# Fitting a minibinder to a bacterial four-helix bundle

Our starting design was a 65-residue minibinder, two helices joined by a loop, lying against a bacterial four-helix bundle protein. Every structure here was computed, and every verdict on binding came from a prediction about the interface, not from a measurement.

The target: MTTSKYDLEDRAFNFAADVRLFCKNLTKSLINMDDIKQVIRSSGSVGANYIEANEPLGAKDFKMRLKIARKEAKESRYWLKLIKISSEIEEVNKIEELIQEATELNKILSSIINKAKD

The starting binder: MTREEIKEAIEAVYKEIRPLRKQITEIIMESGGGDPEAQKRINALMDAEAPLREFLRYLEAELAQ

Backbone model:
């Protein structure tokens, strides 16, 4: 089976990967260590819950899993904003683009949730 | 490349990636994502984004050195 269709899974994976690469290069401090731990968890959870939403046997929980994924995208945005304040960042374009991507994931997930009647 | 040149290149790549990502978002919000024609448009945008993301990761690794 070849890859044939857009799946938000790839986009969510790339978001989580980019967050990890960004955090890898941050100087860790007492102030930002917990925020980093939190964003690593939340950014990975976006894709993980999207995958769970698409499990055939979990169809009745589809909207609930998508709402959890959306919550994790909102939470990721929050932690990124805190990290931006609490950390020494040489190149700010990266953190700004990560914040924007979390916003985009939220918009996409909201649209899917709203159109998933029943 | 100097650090400043790497930073400028990173910024330029993000300027190219952002509209691709935004267009994908808009197509999904407009169509709901299940439409085969919408899917073809999204796939083309993803194909355009992929090499830019690969180049971006290279540039970011260079900056981290």
């Amino acid at each position: 089976m070849t890859t044939s269709k857009y799946d938000l899974e790839d986009r969510a994976f790339n978001f989580a990967a980019d967050v990890r690469l960004f955090c890898k290069n941050l100087t860790k401090s007492l102030i930002n260590m917990d925020d980093i731990k939190q964003v690593i968890r939340s950014s990975g959870s976006v894709g993980a819950n999207y995958i769970e939403a698409n499990e055939p046997l979990g169809a009745k929980d589809f909207k609930m899993r998508l709402k959890i994924a959306r919550k994790e995208a909102k939470e990721s945005r929050y932690w990124l904003k805190l990290i931006k304040i609490s950390s020494e960042i040489e190149e700010v374009n990266k953190i700004e683009e990560l914040i924007q991507e979390a916003t985009e994931l939220n918009k996409i997930l909201s649209s899917i949730i709203n159109k998933a009647k029943d | 490349m100097t650090r400043e040149e790497i930073k400028e290149a990173i910024e330029a790549v993000y300027k190219e990636i952002r509209p691709l990502r935004k267009q994908i978002t808009e197509i999904i919000m407009e169509s709901g994502g299940g439409d085969p024609e919408a899917q073809k448009r999204i796939n083309a945008l993803m194909d355009a984004e992929a090499p830019l993301r690969e180049f971006l990761r290279y540039l970011e690794a260079e900056l981290a050195q």

The binder's first helix ran along the target. Its Arg3, Lys7, Arg18 and Arg21 formed salt bridges with the target's Glu90, Glu97 and Glu101, while its Tyr14, Thr25, Ile28 and Met29 packed against a stretch from the target's Lys94 to Ser111. The second helix reached the target's Tyr6, Asp18 and Lys94. A script chose the edits, always in the binder, and each trial was built on the running best and compared with it.

## The charged middle of the interface

Trial 1 combined Arg18Ile, Arg21Lys, Ile42Val and Glu60Gln, and predicted binding got worse. Ile18 rested against the target's Glu97 where arginine had formed a salt bridge, and Gln60 lost steady contact with the target's Lys94. Lys21 kept the bridge to the target's Glu101, and Val42 stayed against its Tyr6. The lost charge pairs may have been the cost, though no edit was isolated.

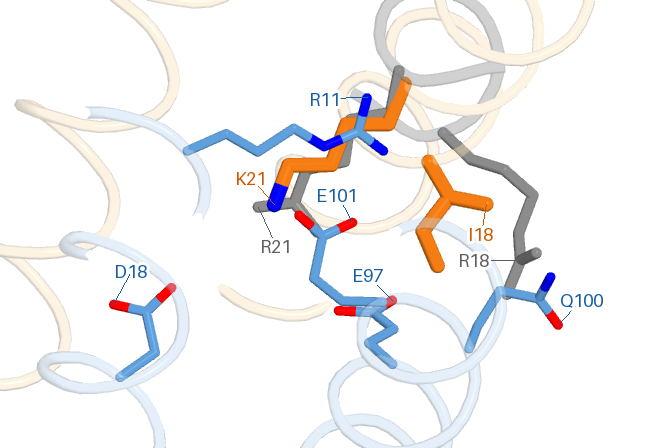
Arg21Lys and Arg18Ile near the target's Glu97 and Glu101, with old side chains in gray, new ones in orange and target residues in blue. The close-ups each come from a single predicted structure, whose polar contacts are dashed; the text counts only contacts that most of the models share.

When Thr25His, Arg53His and Glu60Trp were applied in trial 2, modelled binding weakened sharply, and the binder could not be placed with confidence. Thr25 had hydrogen-bonded to the target's Arg11 and Glu104 while nestling against its Lys107 and Ile108, a spot that may be too tight for a ring. The other edits removed salt bridge partners for the target's Asp18 and Lys94.

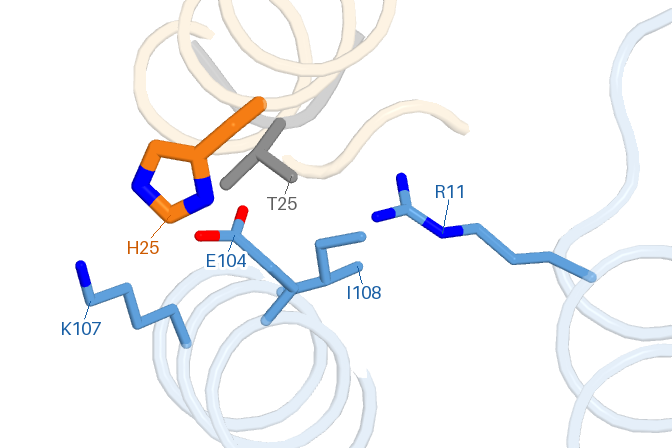
Thr25His, overlaid on the earlier pose, with the target's Arg11, Glu104, Lys107 and Ile108.

Under Tyr14Lys, Arg21Asn and Ser31Met, in trial 3, the predicted interface became far weaker, with no reliable placement. Tyr14 had lain against the target's Lys94 and Glu97, and Arg21 had paired with its Glu101, whereas Ser31 only grazed its Lys115. Losing an aromatic surface and a positive charge together could account for the result.

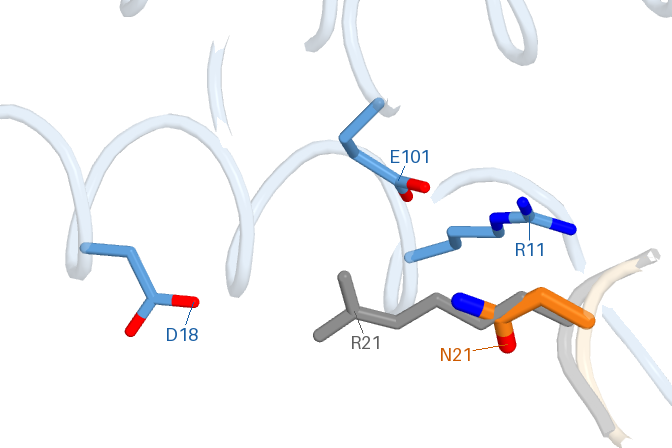
Arg21Asn, overlaid on the earlier pose, with the target's Arg11, Asp18 and Glu101.

For trial 4, with Ile10His, Arg18Tyr, Lys22Ser and Glu30Trp, the takeaway was a steep fall in predicted binding and an uncertain pose. Only Arg18 had made a firm contact, its bridge to the target's Glu97. The other positions had merely brushed the target, so the old contacts explained little. The starting design remained the running best.

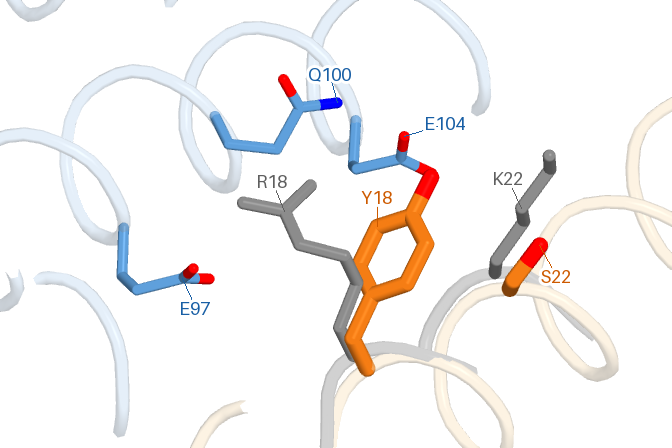
Arg18Tyr and Lys22Ser, overlaid on the earlier pose, with the target's Glu97, Gln100 and Glu104.

## Along the first helix and across to the second

Now, when it came to Met29Val alone, in trial 5, predicted binding got better. Valine, near the end of the first helix, packed against the target's Lys107 and Ser111 and kept a backbone hydrogen bond with its Lys115, just as methionine had. A shorter, less flexible side chain may have settled there more easily, but the contacts showed no reason for the gain. Val29 was carried forward.

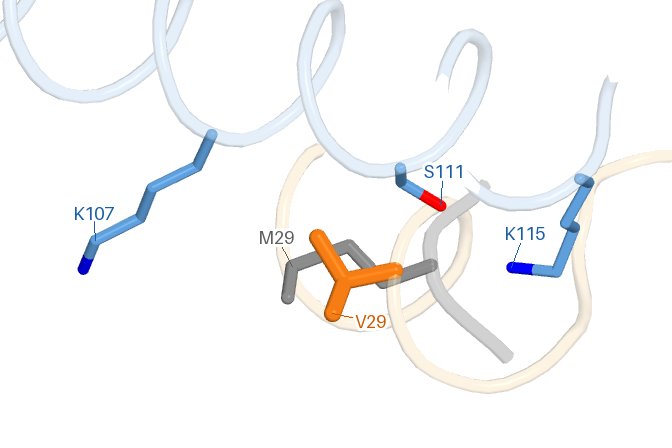
Met29Val beside the target's Lys107, Ser111 and Lys115.

With Arg18Ile, Arg21Lys and Met46Tyr applied in trial 6, modelled binding stayed about the same. Ile18 again traded a salt bridge for packing on the target's Glu97. Arg21 had by now shifted to that glutamate, and Lys21 bridged both it and the target's Glu101. Tyr46 took over methionine's place against the target's Tyr6, while the binder's Gln39 slipped away from that region. Gains and losses may have cancelled, and nothing was kept.

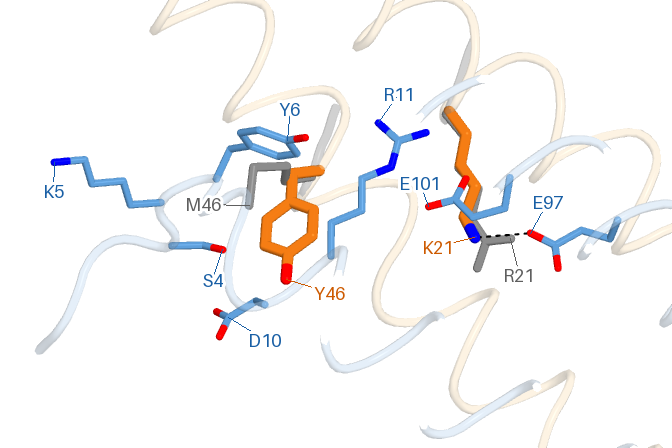
Arg21Lys and Met46Tyr with the target's Tyr6, Arg11, Glu97 and Glu101.

Trial 7 brought Lys7Gly, Ile24Leu, Gln39Tyr and Arg53Thr, under which the computed interface became much weaker and its pose unreliable. Lys7 and Arg53 had paired with the target's Glu90 and Asp18, Gln39 had lain against its Lys5 and Tyr6, and Ile24 had only skimmed its Arg11. Besides the lost charges, glycine tends to destabilize a helix, so several causes were plausible.

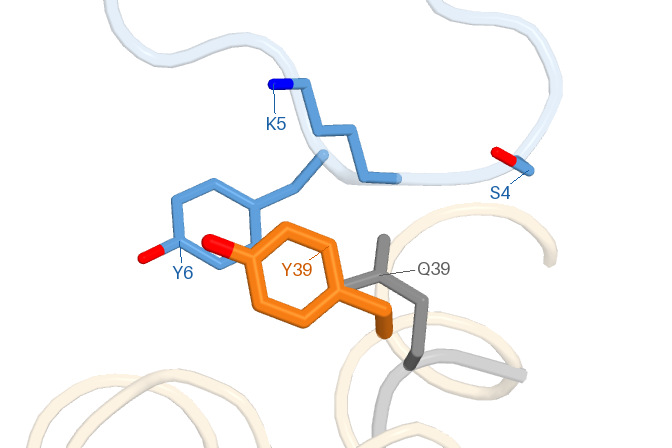
Gln39Tyr, overlaid on the earlier pose, with the target's Ser4, Lys5 and Tyr6.

Trial 8 tested Arg18Ile by itself, and predicted binding deteriorated. The salt bridge to the target's Glu97 gave way to simple packing, and the binder's Val29 lost touch with the target's Lys107. In this background, with arginine still at binder position 21, a hydrocarbon side chain apparently could not replace the charge pair.

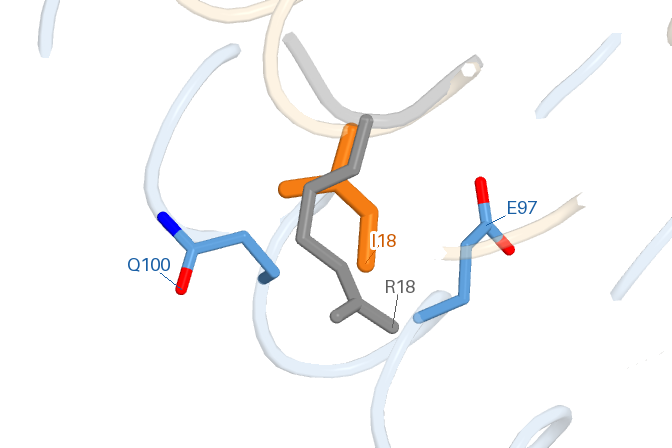
Arg18Ile beside the target's Glu97 and Gln100.

As for Glu11Thr, Arg18Ile and Arg21Lys, in trial 9, predicted binding got better. Thr11 hydrogen-bonded to the target's Asn93, which glutamate had only leaned on. Ile18 packed on the target's Glu97, and Lys21 bridged that residue and Glu101, despite sitting near the target's positive Arg11. The binder's Arg53 also paired with Glu97. Ile18 may therefore have been affordable because other residues met that charge, although the similar pairing by Lys21 had brought no gain in trial 6. All three edits were carried forward, with the credit shared.

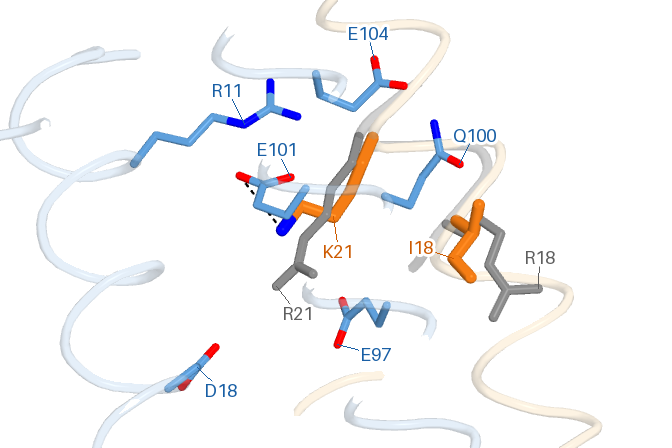
Arg21Lys and Arg18Ile with the target's Arg11, Glu97 and Glu101.

## Facing the target from Glu90 to Ile108

Once Tyr14Asn and Thr25Trp were applied in trial 10, modelled binding weakened drastically, leaving no trustworthy pose. Asparagine offered little of the surface that Tyr14 had spread over the target's Asn93, Lys94 and Glu97. Tryptophan, like histidine earlier, put a ring where a small hydroxyl-bearing side chain had linked the target's Arg11 and Glu104. Either change could have been enough.

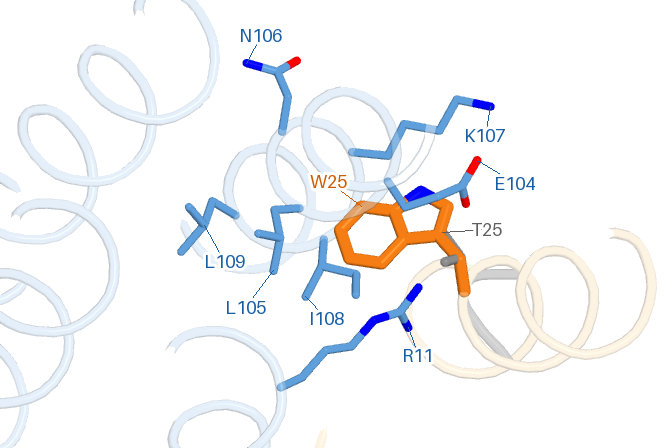
Thr25Trp, overlaid on the earlier pose, with the target's Arg11, Glu104, Lys107 and Ile108.

Under Ile10Glu, Thr11Glu, Ile18Arg and Leu63Glu, in trial 11, the predicted interface became weaker. Arg18 restored its bridge to the target's Glu97, but Glu11 lost the hydrogen bond to Asn93. Glu10 and Glu63 each paired with the target's Lys94, yet both sat near its Glu91, where hydrophobic side chains had packed. The binder's Lys7 also let go of the target's Glu90. Crowding acids against an acidic patch probably outweighed the new salt bridges.

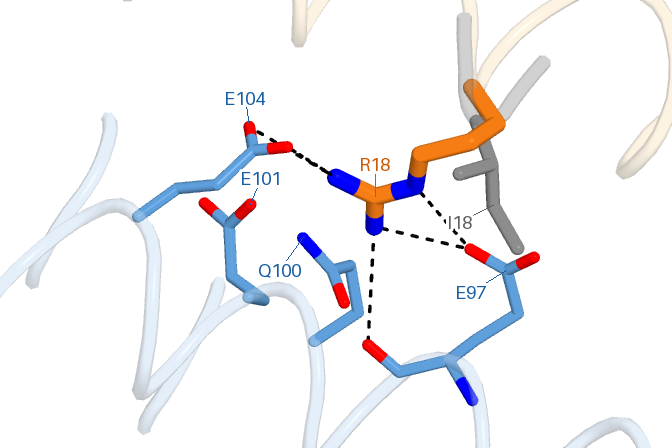
Ile18Arg with the target's Glu97, Gln100, Glu101 and Glu104.

The takeaway for Tyr14Phe, Ile24Thr, Glu30Met and Arg53Glu, in trial 12, was far poorer predicted binding, with the placement in doubt. Phe14 kept the ring but dropped the hydroxyl, Thr24 shrank a side chain that had touched the target's Tyr6, and position 30 had been marginal. Glu53 reversed a charge that had paired with the target's Glu97, so this was no clean test of the tyrosine hydroxyl.

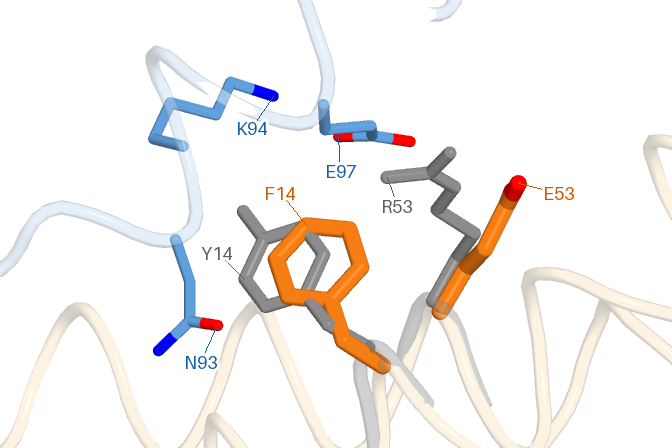
Arg53Glu and Tyr14Phe, overlaid on the earlier pose, with the target's Asn93, Lys94 and Glu97.

When it came to Lys7Ile alone, in trial 13, predicted binding got worse. Isoleucine still packed against the target's Glu90 but could not form lysine's salt bridge, and the binder's Glu60 ended up near the target's like-charged Glu91. This single edit suggested that the charge at position 7 mattered beyond its packing.

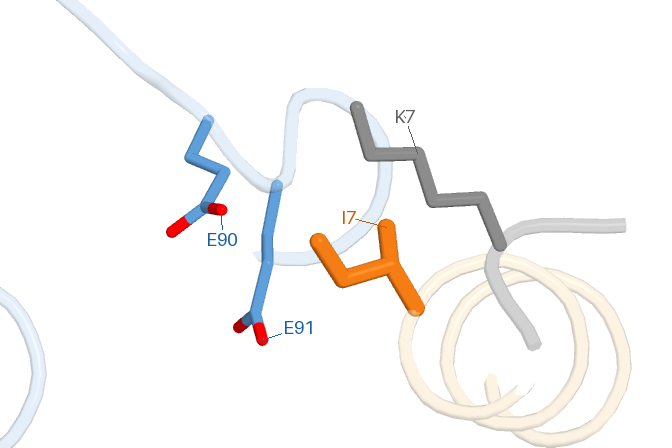
Lys7Ile beside the target's Glu90 and Glu91.

With Lys21Tyr and Arg53His applied in trial 14, modelled binding weakened greatly, and no dependable pose emerged. Both original residues had paired with the target's Glu97, and Lys21 also with its Glu101. With isoleucine already at binder position 18, these acids were probably left short of positive partners. The trial 9 design remained the running best.

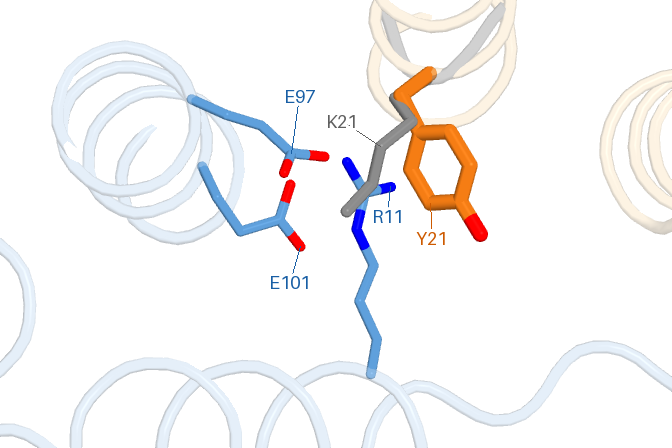
Lys21Tyr, overlaid on the earlier pose, with the target's Arg11, Glu97 and Glu101.

## The binder's loop and the patch around the target's Tyr6

Under Ala12Glu, Ile28Tyr, Ser31Met and Gly33Val, in trial 15, the predicted interface became stronger. Ile28 had packed on the target's Tyr6 and Ile108; tyrosine kept Ile108, packed on Leu8 and hydrogen-bonded to that leucine's backbone. In the loop, Val33 reached the target's Ile112, where glycine had made no lasting contact. Glu12 stayed clear of the target, and Met31 only grazed its Lys115. Better coverage of this hydrophobic patch seemed the likeliest explanation, though no edit was tested alone. All four were carried forward.

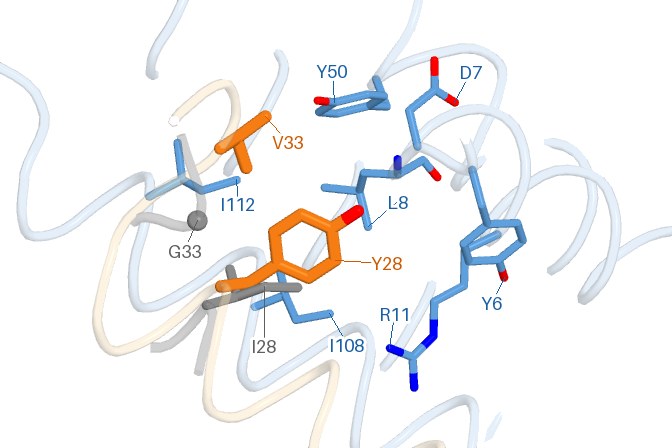
Ile28Tyr and Gly33Val with the target's Tyr6, Leu8, Ile108 and Ile112.

For Met46Tyr and Ala48Lys, in trial 16, the takeaway was improved predicted binding. Tyr46 packed on the target's Tyr6 as methionine had, Lys48 made no steady contact, and the binder's Lys21 gained a backbone hydrogen bond with the target's Arg11. Ring-against-ring packing may have helped, but Tyr46 had also been part of the neutral trial 6, so the contacts left the cause open. Both edits were kept.

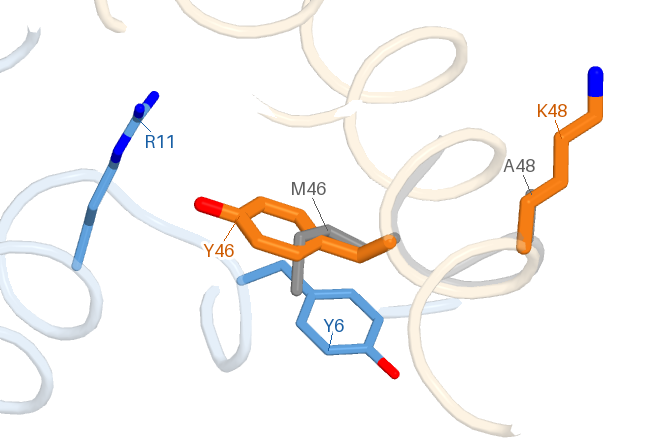
Met46Tyr and Ala48Lys with the target's Tyr6 and Arg11.

As for Ile18Ser, Val29Gln, Met31Tyr and Arg53Glu, in trial 17, predicted binding got worse. Gln29 preserved valine's contacts with the target's Ser111 and Lys115, and Tyr31 stayed peripheral. Ser18 and Glu53, however, both lost hold of the target's Glu97. The binder's Lys21 picked up a bridge to it, which apparently did not make up the difference.

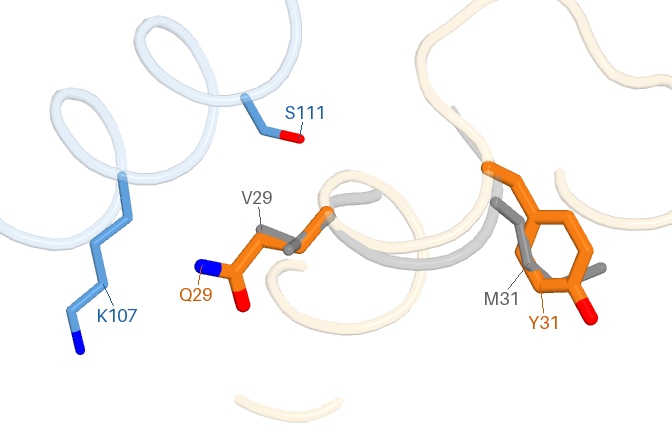
Val29Gln and Met31Tyr with the target's Lys107 and Ser111.

When Ile18Val, Ile42Arg and Tyr46Val were applied in trial 18, modelled binding weakened. Val18 scarcely reached the target's Glu97, Val46 no longer packed on its Tyr6, and Arg42 lost isoleucine's faint touch on that ring. The binder's Ile10 also came away from the target's Glu91 and Asn93. Salt bridges appeared elsewhere, but the shorter valines seemed to give up too much packing.

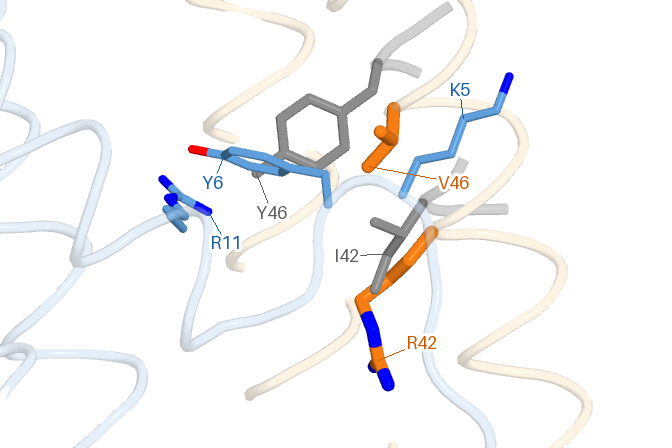
Tyr46Val and Ile42Arg with the target's Lys5, Tyr6 and Arg11.

## What this target wants

The best design overall came from trial 16. It carried Glu11Thr, Ala12Glu, Arg18Ile, Arg21Lys, Ile28Tyr, Met29Val, Ser31Met, Gly33Val, Met46Tyr and Ala48Lys, and it was predicted to bind far better than the start, with a confidently modelled interface.

Its sequence: MTREEIKEAITEVYKEIIPLKKQITEIYVEMGVGDPEAQKRINALYDKEAPLREFLRYLEAELAQ

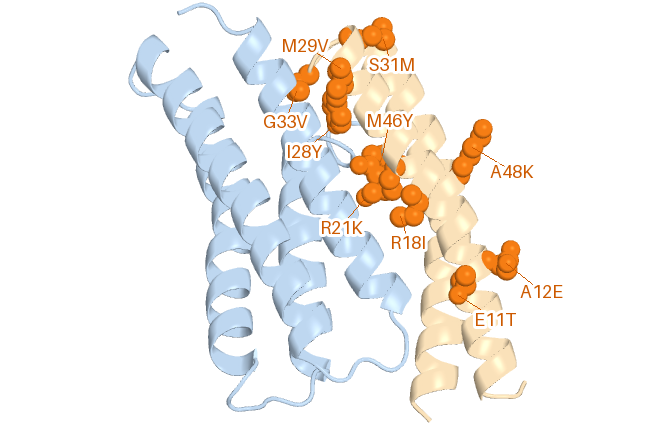
The whole final complex, with the target in pale blue, the binder in pale orange and the side chains that differ from the start as orange spheres.

The predictions favored positive side chains facing the target's acids: binder Arg3 and Lys7 at Glu90, Lys21 at Glu101, and Arg53 at Glu97. Isoleucine at binder position 18 was favored only in company with Thr11 and Lys21. Small hydroxyl-bearing residues suited position 11, facing the target's Asn93, and position 25, between its Arg11 and Glu104.

For packing, the predictions favored Tyr14 across the target's Asn93, Lys94 and Glu97, Tyr28 against its Leu8 and Ile108, Val29 at its Ser111, Val33 at its Ile112, and Tyr46 at its Tyr6. Among these, only Val29 was tested alone.

They disfavored removing the charge at binder position 7 and, on the evidence of combined edits, placing rings at 25, replacing Tyr14, giving up the positive charge at 21 or 53, shortening the side chains at 18 and 46, and putting acids at 10 and 63 beside the target's Glu91.